The surface that this nanobody covers is a largely helical face of an HPt domain-containing protein from Alphaproteobacteria, where hydrophobic side chains lie among polar and charged ones. All structures and outcomes here are predictions, with no affinity measurements behind them.

Target: MISWRCREDSMMLELQDLVQRLEATGRQILETPTQLDLHRDLLQLIHQISVLARAPDLPLFLRSGAKDIETSAVRVARTLEAPASPDLAEIVREMQASLEALRSAIERGRA

Starting nanobody: DVQLVESGGGLVQPGGSLRLSCAASESILGRYYTAWYRQGPGEQRELVAVIWPAGSIDYADSVKGRFTISRDNAKNMVYLLMSNLRPEDTAVYYCNREGEAPWGQGTQVTVSS

Backbone model:
Amino acid sequence: MISWRCREDSMMLELQDLVQRLEATGRQILETPTQLDLHRDLLQLIHQISVLARAPDLPLFLRSGAKDIETSAVRVARTLEAPASPDLAEIVREMQASLEALRSAIERGRA
Amino acid sequence: DVQLVESGGGLVQPGGSLRLSCAASESILGRYYTAWYRQGPGEQRELVAVIWPAGSIDYADSVKGRFTISRDNAKNMVYLLMSNLRPEDTAVYYCNREGEAPWGQGTQVTVSS
Repeated sequence: MISWRCREDSMMLELQDLVQRLEATGRQILETPTQLDLHRDLLQLIHQISVLARAPDLPLFLRSGAKDIETSAVRVARTLEAPASPDLAEIVREMQASLEALRSAIERGRA
Repeated sequence: DVQLVESGGGLVQPGGSLRLSCAASESILGRYYTAWYRQGPGEQRELVAVIWPAGSIDYADSVKGRFTISRDNAKNMVYLLMSNLRPEDTAVYYCNREGEAPWGQGTQVTVSS
């Protein structure tokens, strides 16, 4: 039987899933930046990561990593609102750096 | 592989200030989180401050409001400005990328009258 303490494990799994989905969304933006659903999908992921960035049950270190992802993802979303931005690829790569840093921290057990 | 070298430690009186420096051997600061850790005598190494690739910062509760982490990506430098130092801040301070071995030699900070 799943116990109430599985909520912290559930939050960790949710964080890992969000990181994975944001990584995939970033690649899709680089390939097809005009695809209509990408902006909306990104905004939904930003909302979900912003909740985890403020979750008191998530260790402080992981919350700060999630906040870094939120910051860089918001920049991507704003860039997608502007027509033909020349900086889009660079801004997406900055989000990818935030994502990779947190994923690496989780894998190395430094949470 | 990347090397991170700490400097700037020393002996300081309580209430004093000290600025630690961390020099990275190559351009890594926008790709990885970098953090300051400290280890007092007989203690486990503890996280003091962290800076993430997009610039998000956090601190251990024991140092909030007294320590400031910053970085200069063009110079491959990370800094820790330590203010209002207390005897309990006495430790070897390490700068490290993502908690990965090998760790540097660290820099000793001693706060004593």

Numbering runs sequentially along each chain rather than following an antibody scheme, and replacements are always in the binder. Initially, its CDR2 spans the target's Leu60–Asp68 and Ala97–Leu102 stretches, CDR1 reaches Phe61 and Ala105, and CDR3 meets Ser104 and Arg108.

## Trial 1: position 33

Tyr33Gly underperforms the starting design in silico. The CDR1 tyrosine packs against the target's Phe61 and Ala105, whereas glycine only grazes target Ala101. Removing the ring probably leaves this hydrophobic patch poorly covered.

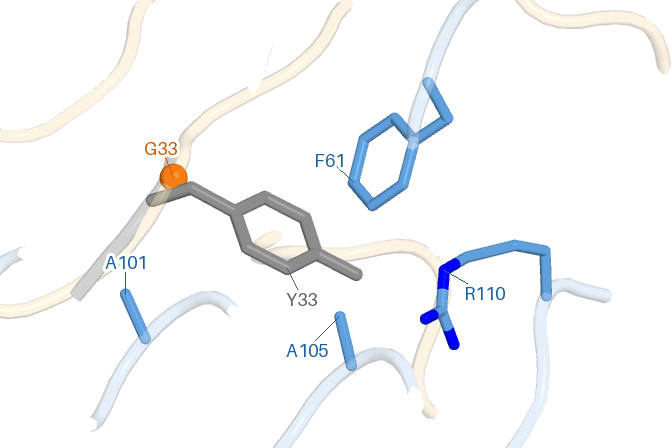
Tyr33Gly near target Phe61, Ala101 and Ala105, with the old side chain gray, the new one orange and target residues blue. Dashes in these pictures mark polar contacts in a single prediction; a bond that most other predictions lack is treated as absent in the text.

## Trial 2: position 99

Gly99Glu is expected to be a stronger binder than the start and is carried forward. Glycine has no steady contact, but glutamate packs against target Arg108 and forms a salt bridge with it. Charge pairing may explain the gain, although the pose also shifts, moving binder Pro53 from target Ala97 and Ser98 to Glu94.

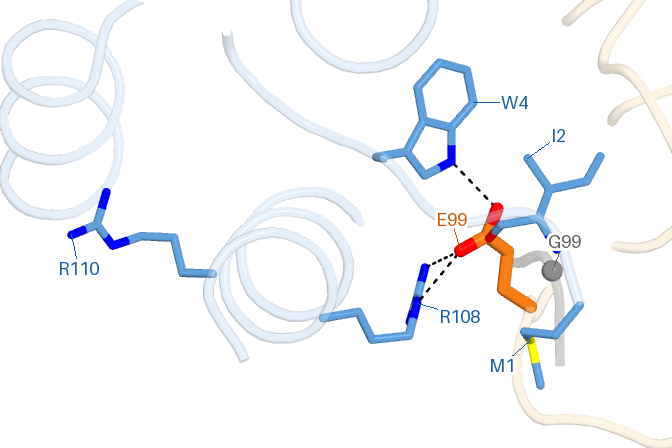
Gly99Glu with target Arg108 and Arg110.

## Trial 3: CDR1 and CDR3

Ile28Asn/Glu99Gly/Ala101Gly underperforms the best design so far by a wide margin in silico. The salt bridge to target Arg108 disappears and the pose moves. Binder positions 28 and 101 lack steady contacts before and after, but could affect loop shape, so the lost bridge need not be the whole cause.

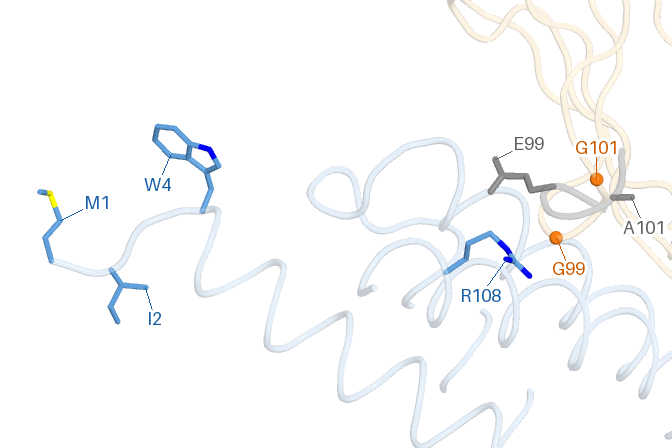
Glu99Gly and Ala101Gly near target Trp4 and Arg108.

## Trial 4: positions 32, 55 and 59

With Tyr32Thr/Gly55Asp/Tyr59Asn, a weaker binder is expected. Positions 32 and 59 remain marginal to the interface, and position 55 keeps its backbone hydrogen bond to target Asp68. Placing another carboxylate beside Asp68 may be unfavorable, though that replacement is not tested alone.

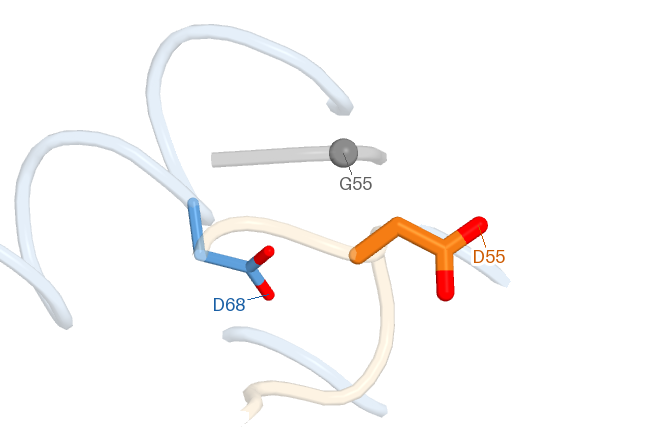
Gly55Asp beside target Asp68.

## Trial 5: position 57

Ile57Thr markedly underperforms in silico. The isoleucine has no steady contact, and threonine only brushes target Lys67. The effect seems indirect: neighboring Asp58 loses a salt bridge to target Arg63, while binder Pro53 and Ala54 lose packing on target Glu94 and Thr71, respectively.

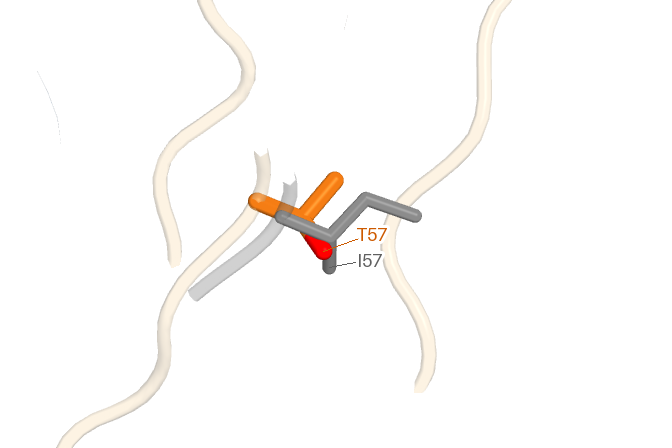
Ile57Thr, with no target residue close enough to draw.

## Trial 6: position 52

Trp52Leu is expected to be a much weaker binder. Tryptophan packs against the target's Phe61, Ser64, Gly65, Asp68, Ser98, Ala101 and Leu102, and hydrogen-bonds to Ser64. The variant cannot be placed reliably, suggesting that leucine, though hydrophobic, cannot substitute for a broad ring with a hydrogen-bond donor.

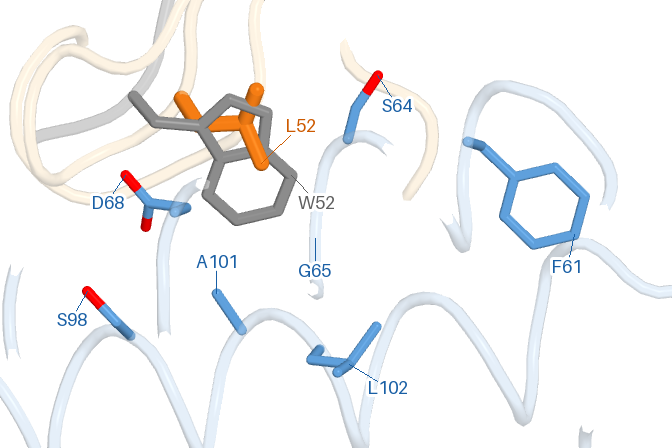
Trp52Leu among target Phe61, Ser64, Gly65 and Leu102.

## Trial 7: positions 53 and 54

In silico, Pro53Arg/Ala54Tyr underperforms severely. Proline rests on target Glu94, while alanine packs on target Thr71 and bonds to Asp68 through its backbone. No dependable binding arrangement emerges afterward, perhaps because larger side chains crowd this turn or because it needs proline's rigidity.

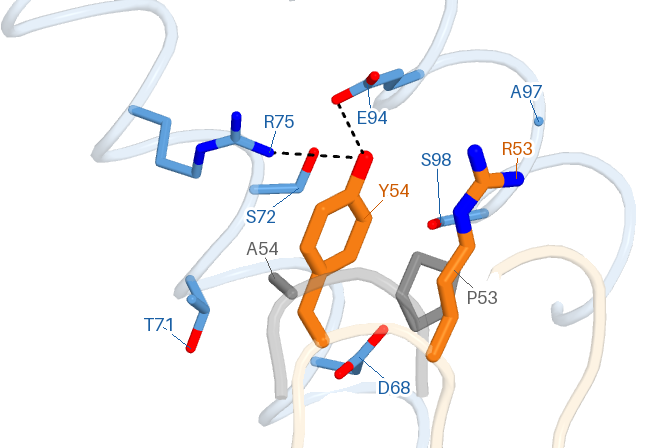
Pro53Arg and Ala54Tyr near target Asp68, Thr71 and Glu94.

## Trial 8: positions 34, 98 and 100

Thr34Ile/Glu98Gln/Glu100Arg outperforms the best design so far in silico and takes its place. Unlike the preceding glutamate, Gln98 packs on target Ala101 and hydrogen-bonds to Ser104. Position 34 still has no steady contact, and position 100 trades a salt bridge with target Arg108 for a nearby like charge. The glutamine contacts and a shifted pose, which restores binder Tyr33 against target Ala105, may outweigh that cost, but no replacement can be credited separately.

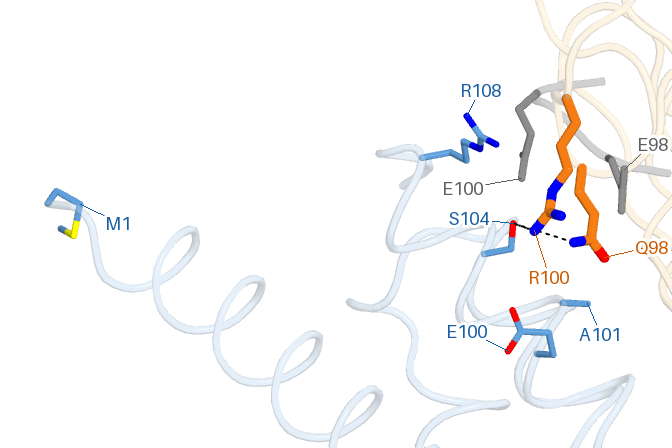
Glu98Gln and Glu100Arg near target Ala101, Ser104 and Arg108.

## Trial 9: positions 30, 33 and 56

Gly30Tyr/Tyr33Ser/Ser56Gly yields what is expected to be a far weaker binder. Tyr30 finds no lasting contact, and Ser33 gives up the ring's packing on target Phe61, Ala101 and Ala105. Gly56 retains only a backbone hydrogen bond to target Asp68. Both losses plausibly contribute, the first echoing Tyr33Gly.

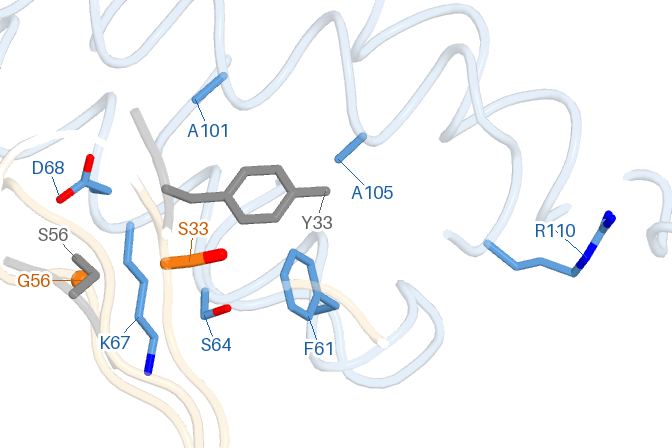
Tyr33Ser and Ser56Gly with target Phe61, Asp68 and Ala105.

## Trial 10: position 57

Ile57Thr, applied to the current background, performs about equally in silico and is not retained. Either side chain only skims target Ser64, to which binder Asp58 gains a hydrogen bond. The contrast with trial 5 suggests that this replacement's cost depends on the surrounding sequence and pose.

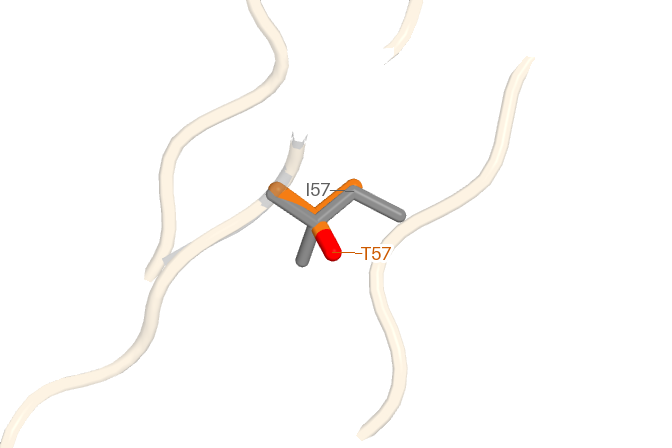
Ile57Thr, with no target residue within drawing range.

## Trial 11: position 59

Tyr59Ile leaves expected binding essentially unchanged and is not adopted. Neither residue engages the target steadily, which probably explains the tolerance.

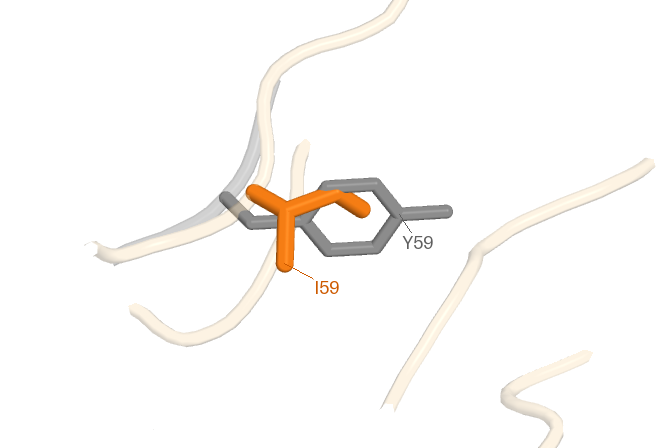
Tyr59Ile, with no target residue near enough to show.

## Trial 12: positions 99 and 101

Glu99Gly/Ala101Asp is expected to be a stronger binder and becomes the best design so far. Glu99, by now paired with target Arg110, gives way to a glycine whose backbone hydrogen-bonds to target Arg108. Framework Leu47 also gains packing on target Ala111. Binder Asp101 makes no steady contact, so any contribution from it is probably indirect.

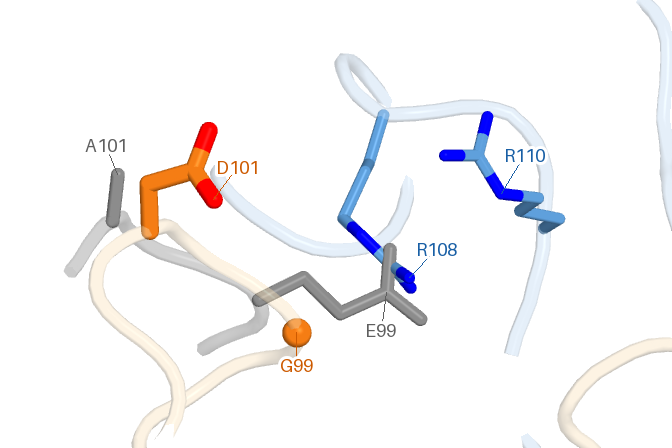
Glu99Gly and Ala101Asp near target Arg108 and Arg110.

## Trial 13: positions 56 and 98

Ser56Asn/Gln98Asn underperforms heavily in silico. Asn56 still hydrogen-bonds to target Asp68 and reaches Lys67 and Thr71, but loses serine's bond to the Asp68 backbone. The shorter Asn98 keeps target Ser104 while losing Ala101. Precise fit may matter more here than added contacts.

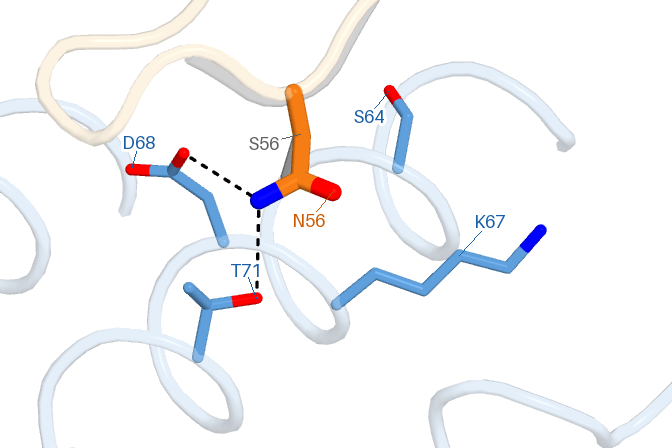
Ser56Asn with target Lys67, Asp68 and Thr71.

## Trial 14: position 99

This time, Gly99Glu is expected to make a weaker binder. Glutamate scarcely reaches target Arg108, the backbone hydrogen bond is lost, and binder Leu47 leaves target Ala111. This isolates a benefit of glycine in the present background. Glutamate helped in trial 2, where it formed a salt bridge, so the preference apparently depends on how the surrounding loop presents this position.

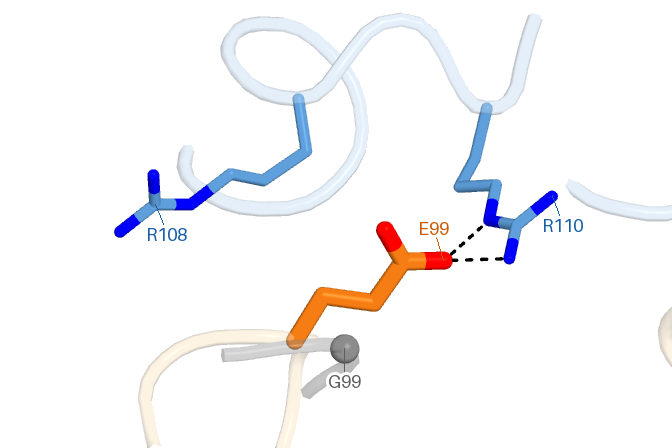
Gly99Glu beside target Arg108 and Arg110.

## Trial 15: positions 31, 54 and 100

A much weaker binder is expected from Arg31Met/Ala54Gly/Arg100Ser. Position 31 stays peripheral, and Gly54 preserves the backbone bond to target Asp68. Ser100, however, lacks the hydrogen bond that arginine now makes to target Ser104, and binder Gly99 loses its bond to target Arg108. A loosened CDR3 is one possible cause.

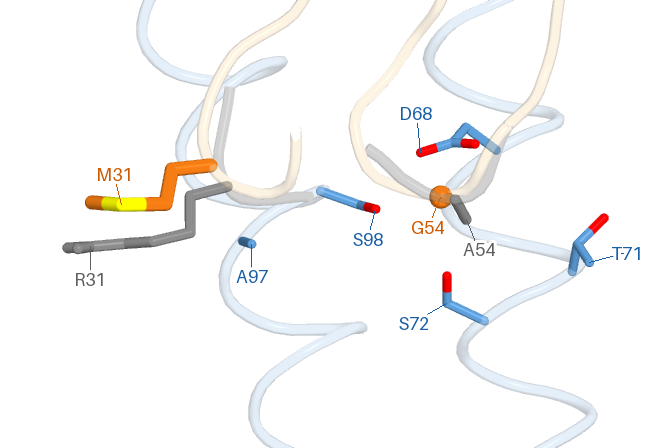
Arg31Met and Ala54Gly near target Asp68, Thr71 and Ala97.

## Trial 16: position 56

Ser56Leu substantially underperforms in silico. Leucine packs on target Ser64, Lys67 and Asp68 and keeps the bond from its own backbone, but cannot reproduce serine's side-chain hydrogen bonds to Asp68. Together with the glycine and asparagine variants, this points to a need for a small hydroxyl-bearing residue.

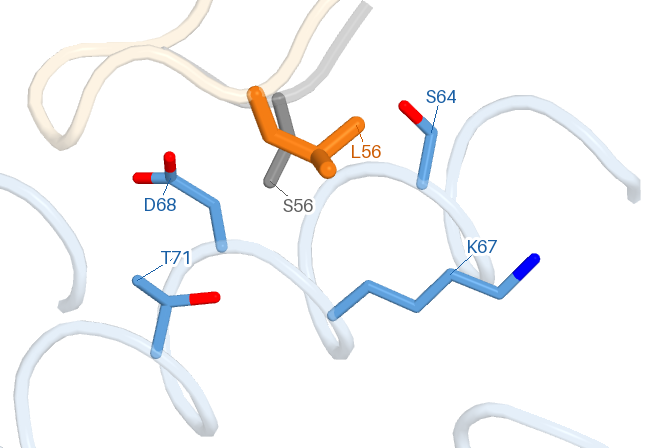
Ser56Leu against target Ser64, Lys67 and Asp68.

## Trial 17: position 52

Trp52Gly is expected to be a far weaker binder. It removes the ring spanning target Phe61, Gly65, Ala101 and Leu102, along with the bond to Ser64, and the complex becomes uncertain. As with leucine, the likely reason is the loss of a central anchor.

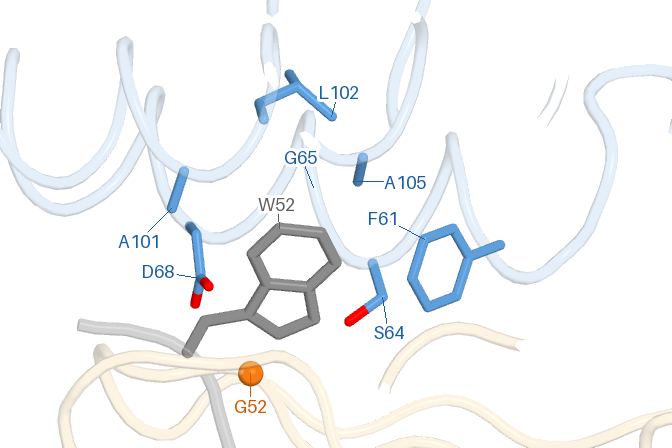
Trp52Gly amid target Phe61, Ser64, Ala101 and Leu102.

## Trial 18: positions 54, 55 and 99

Ala54Lys/Gly55Asn/Gly99Ser greatly underperforms in silico. All the original residues bond through their backbones, Ala54 and Gly55 to target Asp68 and Gly99 to target Arg108. The variant has no trustworthy placement. Larger side chains may disturb these close approaches, though their individual effects are unresolved.

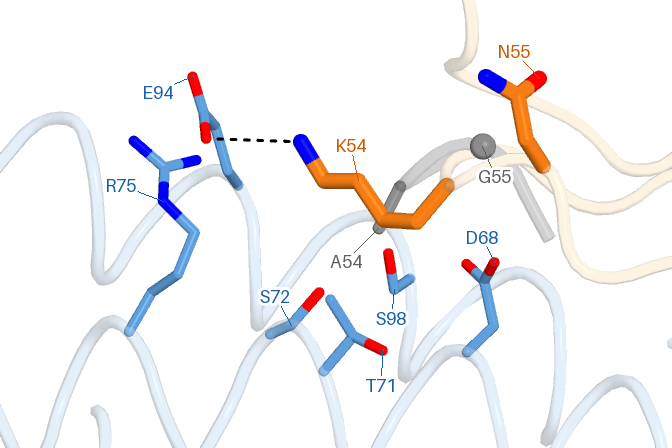
Ala54Lys and Gly55Asn near target Asp68, Thr71 and Ser72.

## Trial 19: positions 52, 54 and 58

For Trp52Tyr/Ala54Asp/Asp58Tyr, expected binding is much weaker, and no reliable complex is obtained. Tyrosine is smaller than the anchoring tryptophan, Asp54 would bring negative charge toward target Asp68, and Tyr58 adds bulk where aspartate packs on target Leu60 and Ser64. Any of these could be responsible.

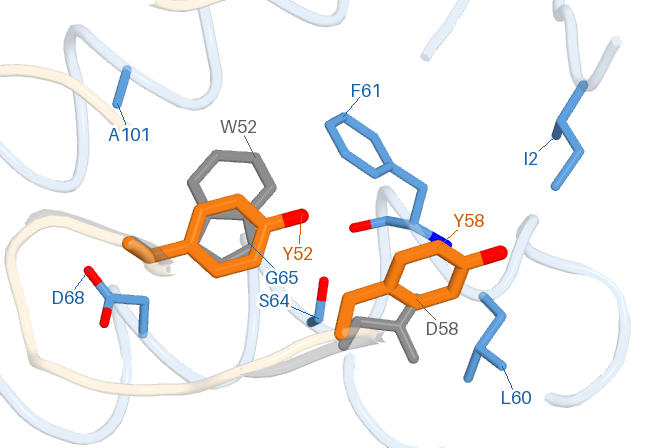
Trp52Tyr and Asp58Tyr, laid onto the earlier design's pose, with target Leu60, Phe61 and Ser64.

## The resulting design and its target

The best design overall comes from trial 12 and carries Thr34Ile/Glu98Gln/Glu100Arg/Ala101Asp, with position 99 restored to glycine. It far outperforms the start in silico, and its interface is predicted with confidence.

Final nanobody: DVQLVESGGGLVQPGGSLRLSCAASESILGRYYIAWYRQGPGEQRELVAVIWPAGSIDYADSVKGRFTISRDNAKNMVYLLMSNLRPEDTAVYYCNRQGRDPWGQGTQVTVSS

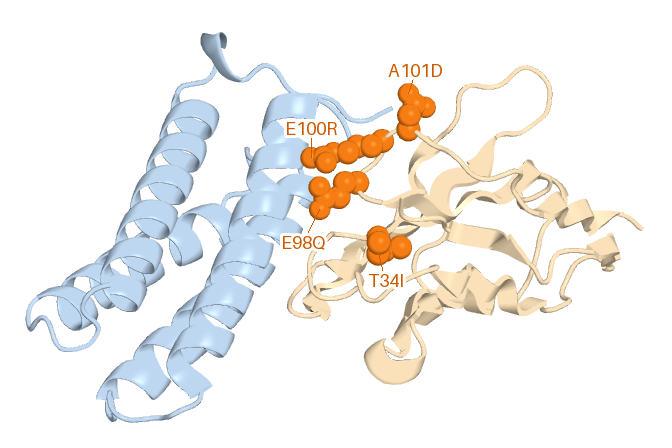
The whole final complex, with the target pale blue, the binder pale orange and side chains that differ from the start as orange spheres.

The predictions favor an aromatic core on the binder: Trp52 lying across the target's Phe61, Gly65, Ala101 and Leu102 while bonding to Ser64, and Tyr33 covering the target's Phe61, Ala101 and Ala105. Binder Leu47, Val50, Pro53 and Asp58 add packing around it. At target Asp68, they favor a compact turn, with Ala54 and Gly55 offering backbone hydrogen bonds and Ser56 adding its hydroxyl.

In CDR3, the favored combination is Gln98 and Arg100 bonding to target Ser104, with Gly99 presenting its backbone to target Arg108. Glutamate at binder position 99 helps only in some contexts, so a nearby arginine does not by itself justify an acidic residue. The predictions argue against shrinking either aromatic residue, replacing Ser56, or adding bulk or charge to the CDR2 turn, although the evidence on that turn comes from combined replacements.